The target was cytochrome c from Gammaproteobacteria: MMFFIGATWFAVSSALAPALTHAADQAEPLALRSIMQDMKRDMQTITGAIAEEDWKTIVELAPKVATHPEPPLGEKMRVMAYLGTDAAKFKGFDAQTHQAAQALETAAKQADGLGAIAAFAKVQSSCLACHQNFRSSFVSHFYEQK

The starting antibody Fv, numbered sequentially along each chain, was: VH: EVQLVESGGGLVQPGGSLRLSCAASEFTSSDLWSSWVRQAPGKGLEWVSVIGKNGKTYYADSVKGRFTISRDNSKNTLYLQMNSLRAEDTGVYYCARYNDEYPYYWGQGTLVTVSS VL: DIQMTQSPSSLSASVGDRVTITCQASQDIKGVINWYQQKPGKAPKLLIFDAKYLHTGVPSRFSASGSGTDFTFTISSLQPEDIATYYCHQLAEPPYTFGQGTRLEIK

A model of the two together, with the target as the first chain:
Amino acid sequence: MMFFIGATWFAVSSALAPALTHAADQAEPLALRSIMQDMKRDMQTITGAIAEEDWKTIVELAPKVATHPEPPLGEKMRVMAYLGTDAAKFKGFDAQTHQAAQALETAAKQADGLGAIAAFAKVQSSCLACHQNFRSSFVSHFYEQK
Amino acid sequence: EVQLVESGGGLVQPGGSLRLSCAASEFTSSDLWSSWVRQAPGKGLEWVSVIGKNGKTYYADSVKGRFTISRDNSKNTLYLQMNSLRAEDTGVYYCARYNDEYPYYWGQGTLVTVSS
Amino acid sequence: DIQMTQSPSSLSASVGDRVTITCQASQDIKGVINWYQQKPGKAPKLLIFDAKYLHTGVPSRFSASGSGTDFTFTISSLQPEDIATYYCHQLAEPPYTFGQGTRLEIK
Repeated sequence: MMFFIGATWFAVSSALAPALTHAADQAEPLALRSIMQDMKRDMQTITGAIAEEDWKTIVELAPKVATHPEPPLGEKMRVMAYLGTDAAKFKGFDAQTHQAAQALETAAKQADGLGAIAAFAKVQSSCLACHQNFRSSFVSHFYEQK
Repeated sequence: EVQLVESGGGLVQPGGSLRLSCAASEFTSSDLWSSWVRQAPGKGLEWVSVIGKNGKTYYADSVKGRFTISRDNSKNTLYLQMNSLRAEDTGVYYCARYNDEYPYYWGQGTLVTVSS
Repeated sequence: DIQMTQSPSSLSASVGDRVTITCQASQDIKGVINWYQQKPGKAPKLLIFDAKYLHTGVPSRFSASGSGTDFTFTISSLQPEDIATYYCHQLAEPPYTFGQGTRLEIK
């Protein structure tokens, strides 16, 4: 069965047409949402892996939590413009998550279960702190009607 | 296509006051982050003030207590109230503004001259 | 306050040369740094945001990198239209300071 690729050429229009396609602009979620959903899935898997002493799985997933993909350039610019004077604070939470996920990987390589629990708690607390500071206003700005 | 236009500059005596405005040329979303930057003749850029998306304001030490940044979203306009002006406040004042549609635009600048 | 030390203060180079400008922050700025070009008599223009991302429409000969306190801006092959003064600008903490500027001229 051949792939049907309907109308793949819309993407260029959105950059040039604020007056033309309000509905199309409202329909597209940020790539950042998908990136965060993937991190959530990985964190859920790590929880089970710690309990099962599945260190191989933690070693595979911790780097993905530590270093998530960057959103597309246009979205990166919009997010940085939104963060504005809070950009360094946001990046500070991201760095804390990165460091904690690296510690988790190290503990898993050493089969250090208590070390892995402590490091994973720091991953969770860093994510929570970032969301407490930014999630509500971010969701309101990017996903609710203005 | 969106253009920022500063106005309100001019010649003023030391101790005087001026109010600068920065207006967008067409309707846009509300600003997220808006700032004033100045440049003395023949010198580099100096950050003056910023107002953030939640209304938080920040000022350079050299202007704190004398200058007030504000905005009026209904007019899509950024303001800088400058009081107790000094000779060292002389320069071209630029606004720079952000929103979702038009991230980070500079205006063309308005000249402020403070001299006797 | 975060001080931004920009080097060199002026630079003369030939068309086609690789040009490098540096900024050093007095403390970690988390990569929250922009680079601007200002041509004589004109407003500044954003070239690079967030340490390394080219703004839309900026030629690929411009690039930047760095982290922590040390940042580098590069023109890979200097063109005559690149005559300008270049500034770095930290946006990590108020006061949001600029570097002193680098005046770039063609030999």

All structures and effects here are computational, with each outcome decided by a prediction rather than an assay.

A first pass on heavy S29F, K53R and Y98R predicted far weaker binding than for the starting design, which remained the reference. Heavy Lys53 had packed against target Tyr82, hydrogen-bonded to its backbone and paired with target Asp86. Heavy Tyr98 had rested on target Ala81, while heavy Ser29 had no stable partner. The variant could not be placed reliably on the target, so no new contacts explained the loss.

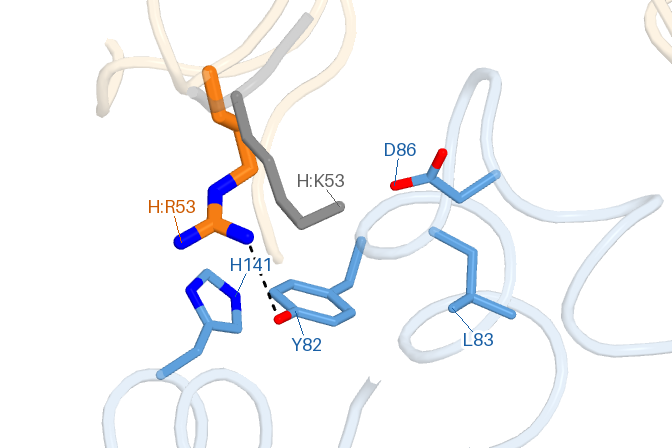
Heavy K53R near target Tyr82, Leu83, Asp86 and His141, with the old side chain gray, the new one orange and the target's residues blue. These views use one predicted model apiece and draw its polar contacts as dashes; the text follows the consensus of the predictions, so the two can differ.

For light K30L and V32L, both in CDR-L1, the computed verdict was favorable. Light Leu30 gave up a backbone hydrogen bond to target Lys91 and a contact with Gly92, lying instead against Ala88 and Lys91. Light Leu32 kept the valine's partners, target Ala87, Ala88 and Lys91. The leucines probably suited this patch of methyl groups and the lysine's aliphatic stem. This variant became the reference.

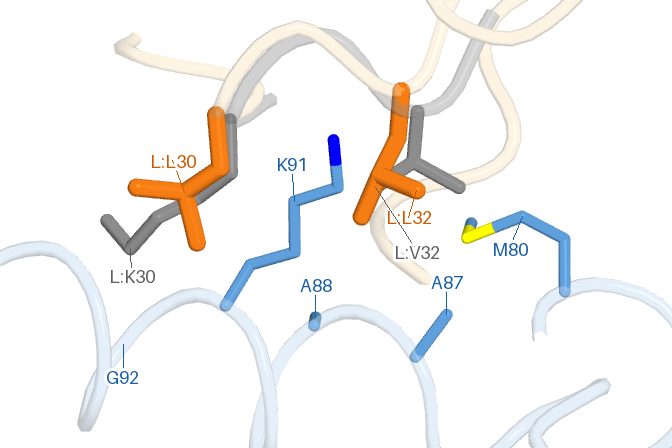
Light K30L and V32L with target Met80, Ala87, Ala88, Lys91 and Gly92.

Bearing heavy Y104M and light F49S, the antibody was predicted to bind less strongly. Light Phe49, a framework residue, had covered target Leu73, Lys76 and Met77, whereas serine only grazed Met77. Heavy Met104 lost the tyrosine's contact with that methionine, and heavy Pro103 came off it too. Light Tyr53 picked up target Met77, but apparently could not make up for two missing rings. Neither change was kept.

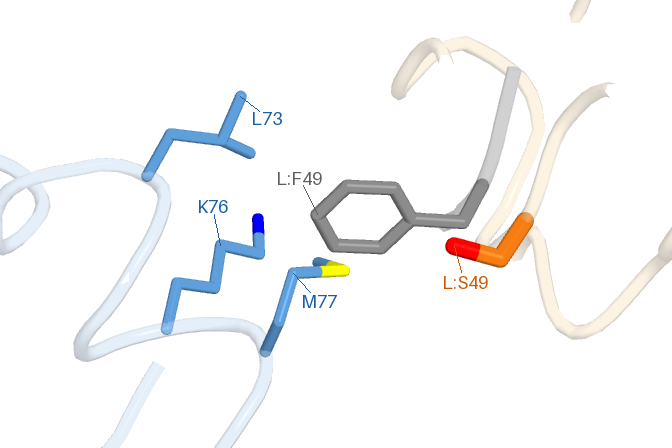
Light F49S beside target Leu73, Lys76 and Met77.

Heavy L32S, in CDR-H1, seemed binding-neutral in the prediction. The leucine had touched target Ala81, Tyr82 and His141; serine kept only Ala81, adding a hydrogen bond to its backbone. Elsewhere, heavy Lys53 lost its salt bridge to target Asp86, and heavy Tyr104 left target Met77. The new bond may have offset these losses, or they may have mattered little. The reference stayed as it was.

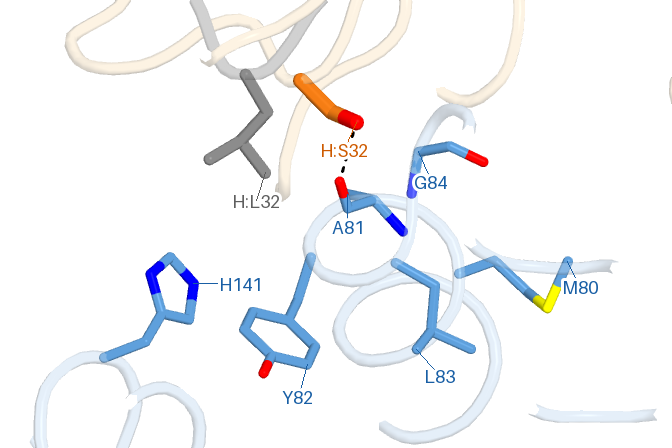
Heavy L32S with target Met80 through Gly84 and His141.

For heavy V50P and D100L with light Y96R, the predicted verdict was strongly unfavorable. Heavy Val50 and light Tyr96 had both leaned on target Thr85, and heavy Asp100 had hydrogen-bonded to target His141. Leucine's side chain cannot make that bond, and proline might have distorted its strand, but without a trustworthy model of the complex these remained guesses. The changes were dropped.

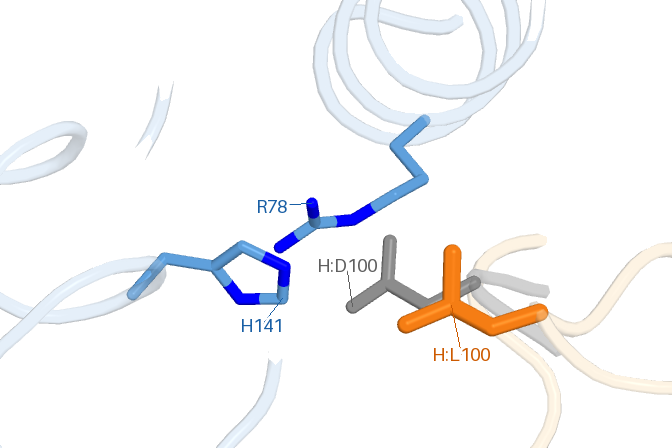
Heavy D100L near target Arg78 and His141.

With heavy W33T and K53R and light H55Y, the antibody was expected to bind more strongly. Heavy Thr33 still met target Gly84, and light Tyr55 still met target Met77. Heavy Arg53 stayed on target Tyr82 without the lysine's hydrogen bond or salt bridge. Heavy Leu32 drew back from target Ala81 and Tyr82, and heavy Asp100 lost its bond to target His141. The contacts, mostly losses, did not explain the gain, though tyrosine may have suited the methionine better than histidine did. All three changes entered the reference.

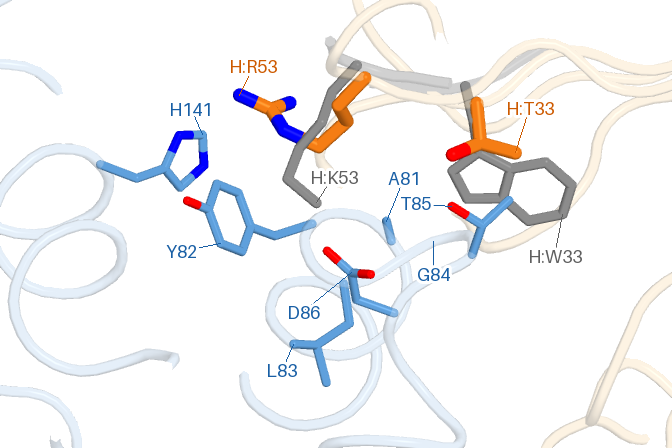
Heavy W33T and K53R with target Ala81 through Asp86 and His141.

Heavy G52A with light D50T seemed to hurt predicted binding badly. Light Asp50, in CDR-L2, had formed salt bridges to target Lys76 and Lys91 while packing against Met80. The neutral threonine made neither bridge and only brushed Met80 and Lys91, the likeliest source of the damage. Heavy Ala52 settled on target Thr85 and light Lys52 paired with target Glu70, but the reference stood.

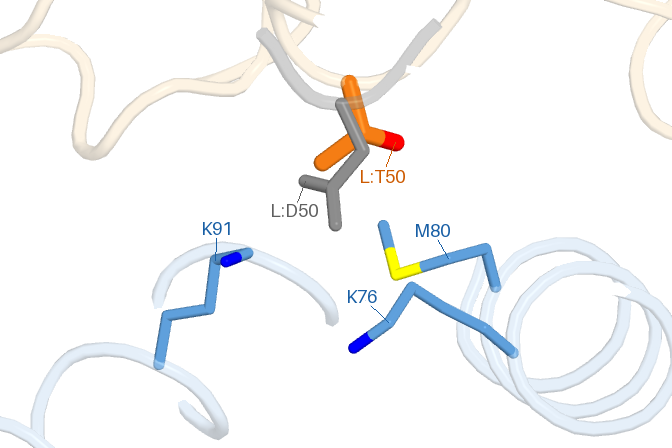
Light D50T with target Lys76, Met80 and Lys91.

On heavy L32I and R53G with light D50E, the computed verdict was very unfavorable. Light Glu50 preserved both salt bridges but lost the packing against target Lys76 and Met80, hinting that length mattered as well as charge. However, heavy Gly53 also surrendered most of the contact with target Tyr82, so the blame could not be assigned. Heavy Ile32 skimmed target Ala81 as leucine had. Nothing was carried forward.

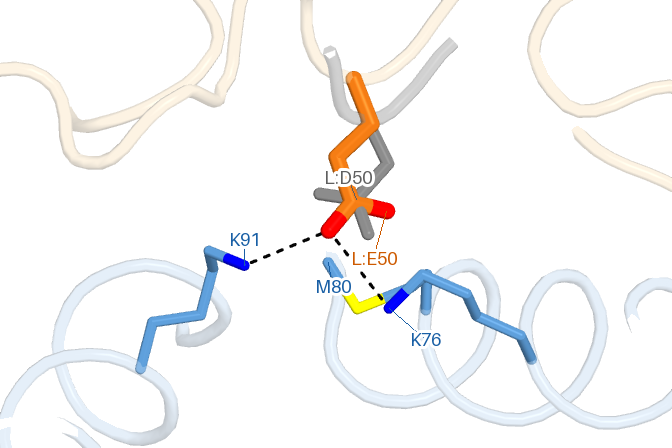
Light D50E with target Lys76, Met80 and Lys91.

Carrying heavy D100E and light D50V, the antibody was modelled as binding far less strongly. Heavy Glu100 traded a salt bridge with target Lys146 for one with Arg78 and a hydrogen bond to His141. Light Val50 retained only a glancing contact with target Lys91. Removing the acid between the two target lysines probably outweighed anything gained on the heavy side, and the reference was unchanged.

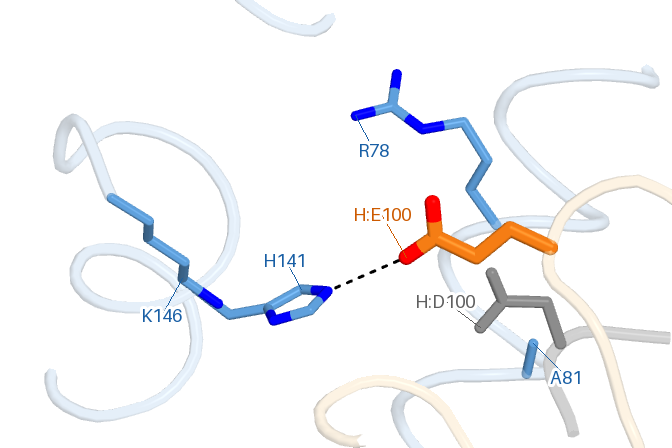
Heavy D100E with target Arg78, Ala81, His141 and Lys146.

Heavy L32I and T33L together appeared to weaken computed binding greatly. Heavy Thr33 had sat against target Gly84, whereas leucine hardly reached Thr85, and heavy Ile32 lost even the faint contact with target Ala81. Bulk alone was an unlikely cause, since tryptophan at heavy 33 had also reached target Gly84. These small shifts only partly explained so large a drop, and both changes were discarded.

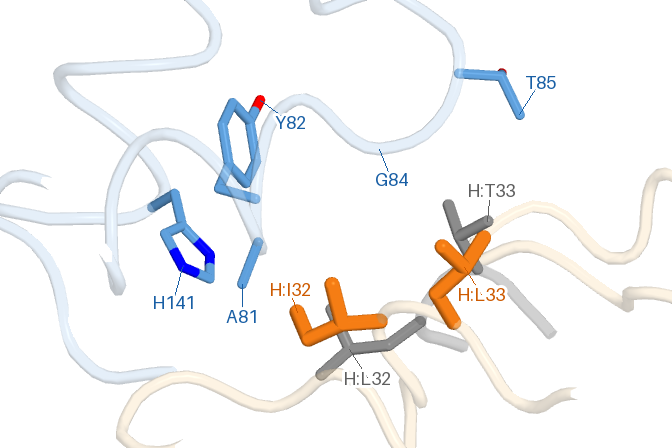
Heavy L32I and T33L near target Ala81, Tyr82, Gly84, Thr85 and His141.

For heavy G52Q and light L32V, the modelled verdict was strongly unfavorable. Heavy Gln52 and light Tyr96 each gained a hydrogen bond to target Thr85, while heavy Val50 lost its packing there. Light Val32 reached the same target residues as leucine. Glutamine may have crowded a spot suited to glycine, or valine may have filled its patch less well. The reference was retained.

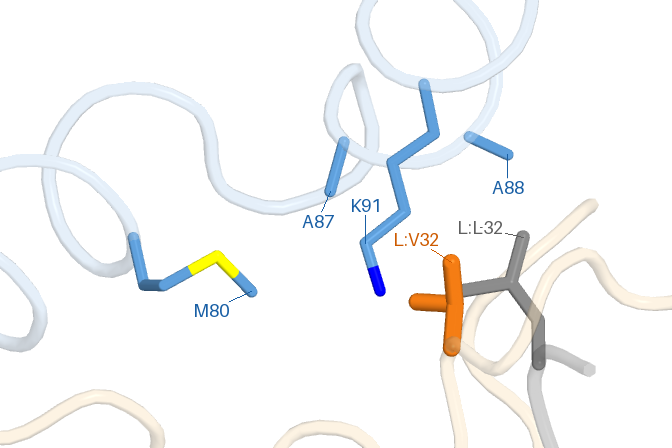
Light L32V with target Met80, Ala87, Ala88 and Lys91.

Bearing heavy L32V and Y98R and light Y53L, the antibody was predicted to bind much more weakly. Heavy Arg98 kept target Gly84 but lost Ala81, and heavy Val32 found no stable partner. Light Leu53 held target Leu73 but lacked the tyrosine's hydrogen bond to Glu70 and its packing along Lys76. Losing either tyrosine could have been costly, even though heavy Asp100 regained its bond to target His141. None of these changes was kept.

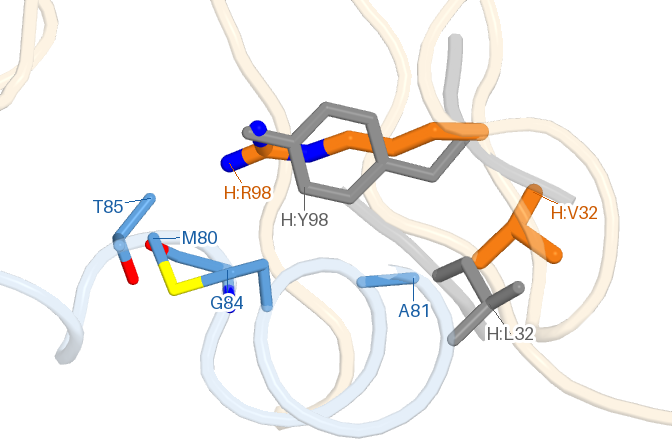
Heavy Y98R and L32V with target Met80, Ala81, Gly84 and Thr85.

Heavy P103N, in CDR-H3, seemed to help predicted binding. The proline had rested on target Met77, and the asparagine made no lasting contact at all. Its neighbor, heavy Tyr102, now lay against target Met77 and Met80, while heavy Tyr58 replaced light Tyr96 on target Thr85. Releasing the proline's backbone constraint plausibly let the loop present an aromatic ring to the methionines. This variant became the reference.

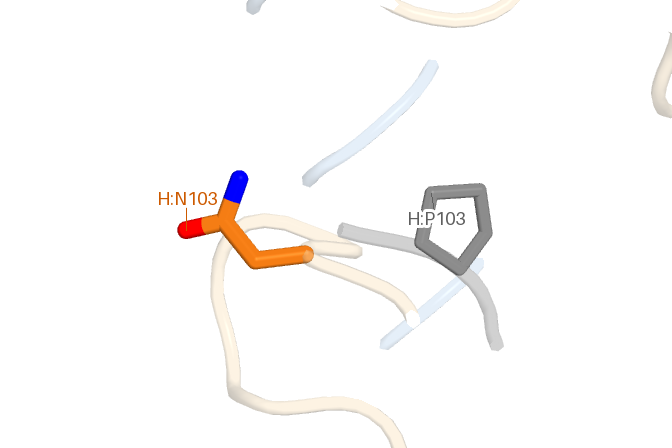
Heavy P103N, with the old binder laid onto the new pose and no target residue close enough to draw.

For light Y53I and Y55R, the computed verdict was very unfavorable. Light Ile53 still covered target Leu73 and Lys76 but could not hydrogen-bond to Glu70, and light Arg55 left target Met77, probably a poor partner for a charged side chain. Nearby packing loosened too: light Phe49 lost target Leu73, and light Asp50 no longer pressed on target Lys76 and Met80. The reference held.

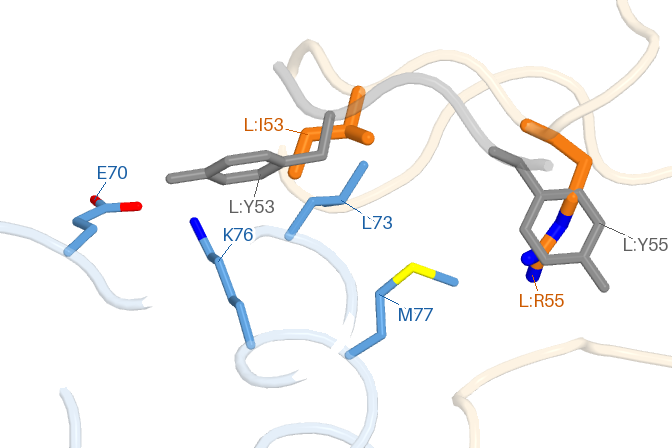
Light Y53I and Y55R with target Glu70, Leu73, Lys76 and Met77.

The best design overall combined heavy W33T, K53R and P103N with light K30L, V32L and H55Y, and was predicted to bind far better than the start, through a confidently modelled interface: VH: EVQLVESGGGLVQPGGSLRLSCAASEFTSSDLTSSWVRQAPGKGLEWVSVIGRNGKTYYADSVKGRFTISRDNSKNTLYLQMNSLRAEDTGVYYCARYNDEYNYYWGQGTLVTVSS VL: DIQMTQSPSSLSASVGDRVTITCQASQDILGLINWYQQKPGKAPKLLIFDAKYLYTGVPSRFSASGSGTDFTFTISSLQPEDIATYYCHQLAEPPYTFGQGTRLEIK

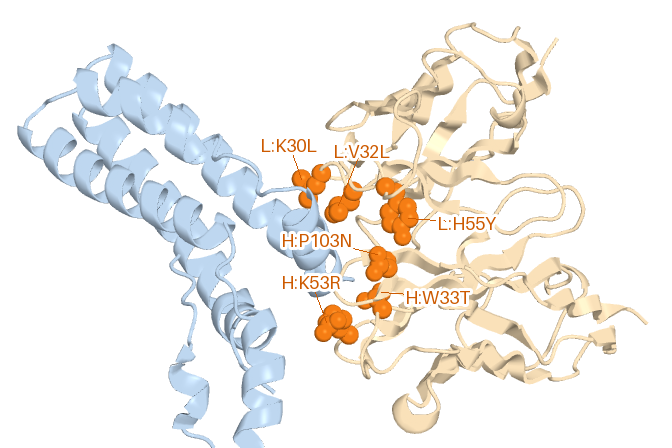
The whole final complex, with the target pale blue, the binder pale orange and side chains that differ from the start as orange spheres.

On the light chain, the predictions favored aspartate at 50, between target Lys76 and Lys91, with aromatics nearby: light Phe49 and Tyr55 on target Met77, and light Tyr53 bonded to target Glu70. Leucines at light 30 and 32 suited the patch around target Ala88. On the heavy chain, they favored Tyr98 on target Ala81, Arg53 against target Tyr82 and bonded to His141, and Val50 and Tyr58 on target Thr85. Heavy Asn103, with heavy Tyr102 on the target methionines, was the only gain traceable to a single change.

The predictions disfavored variants that replaced light Asp50, even with glutamate, removed the rings at light 49, 53 or 55 or heavy 98, enlarged heavy Gly52, or put leucine at heavy 33, although each of those changes came with others. Overall, they favored close nonpolar packing around one well-placed acid over extra polar bonds gained at its expense.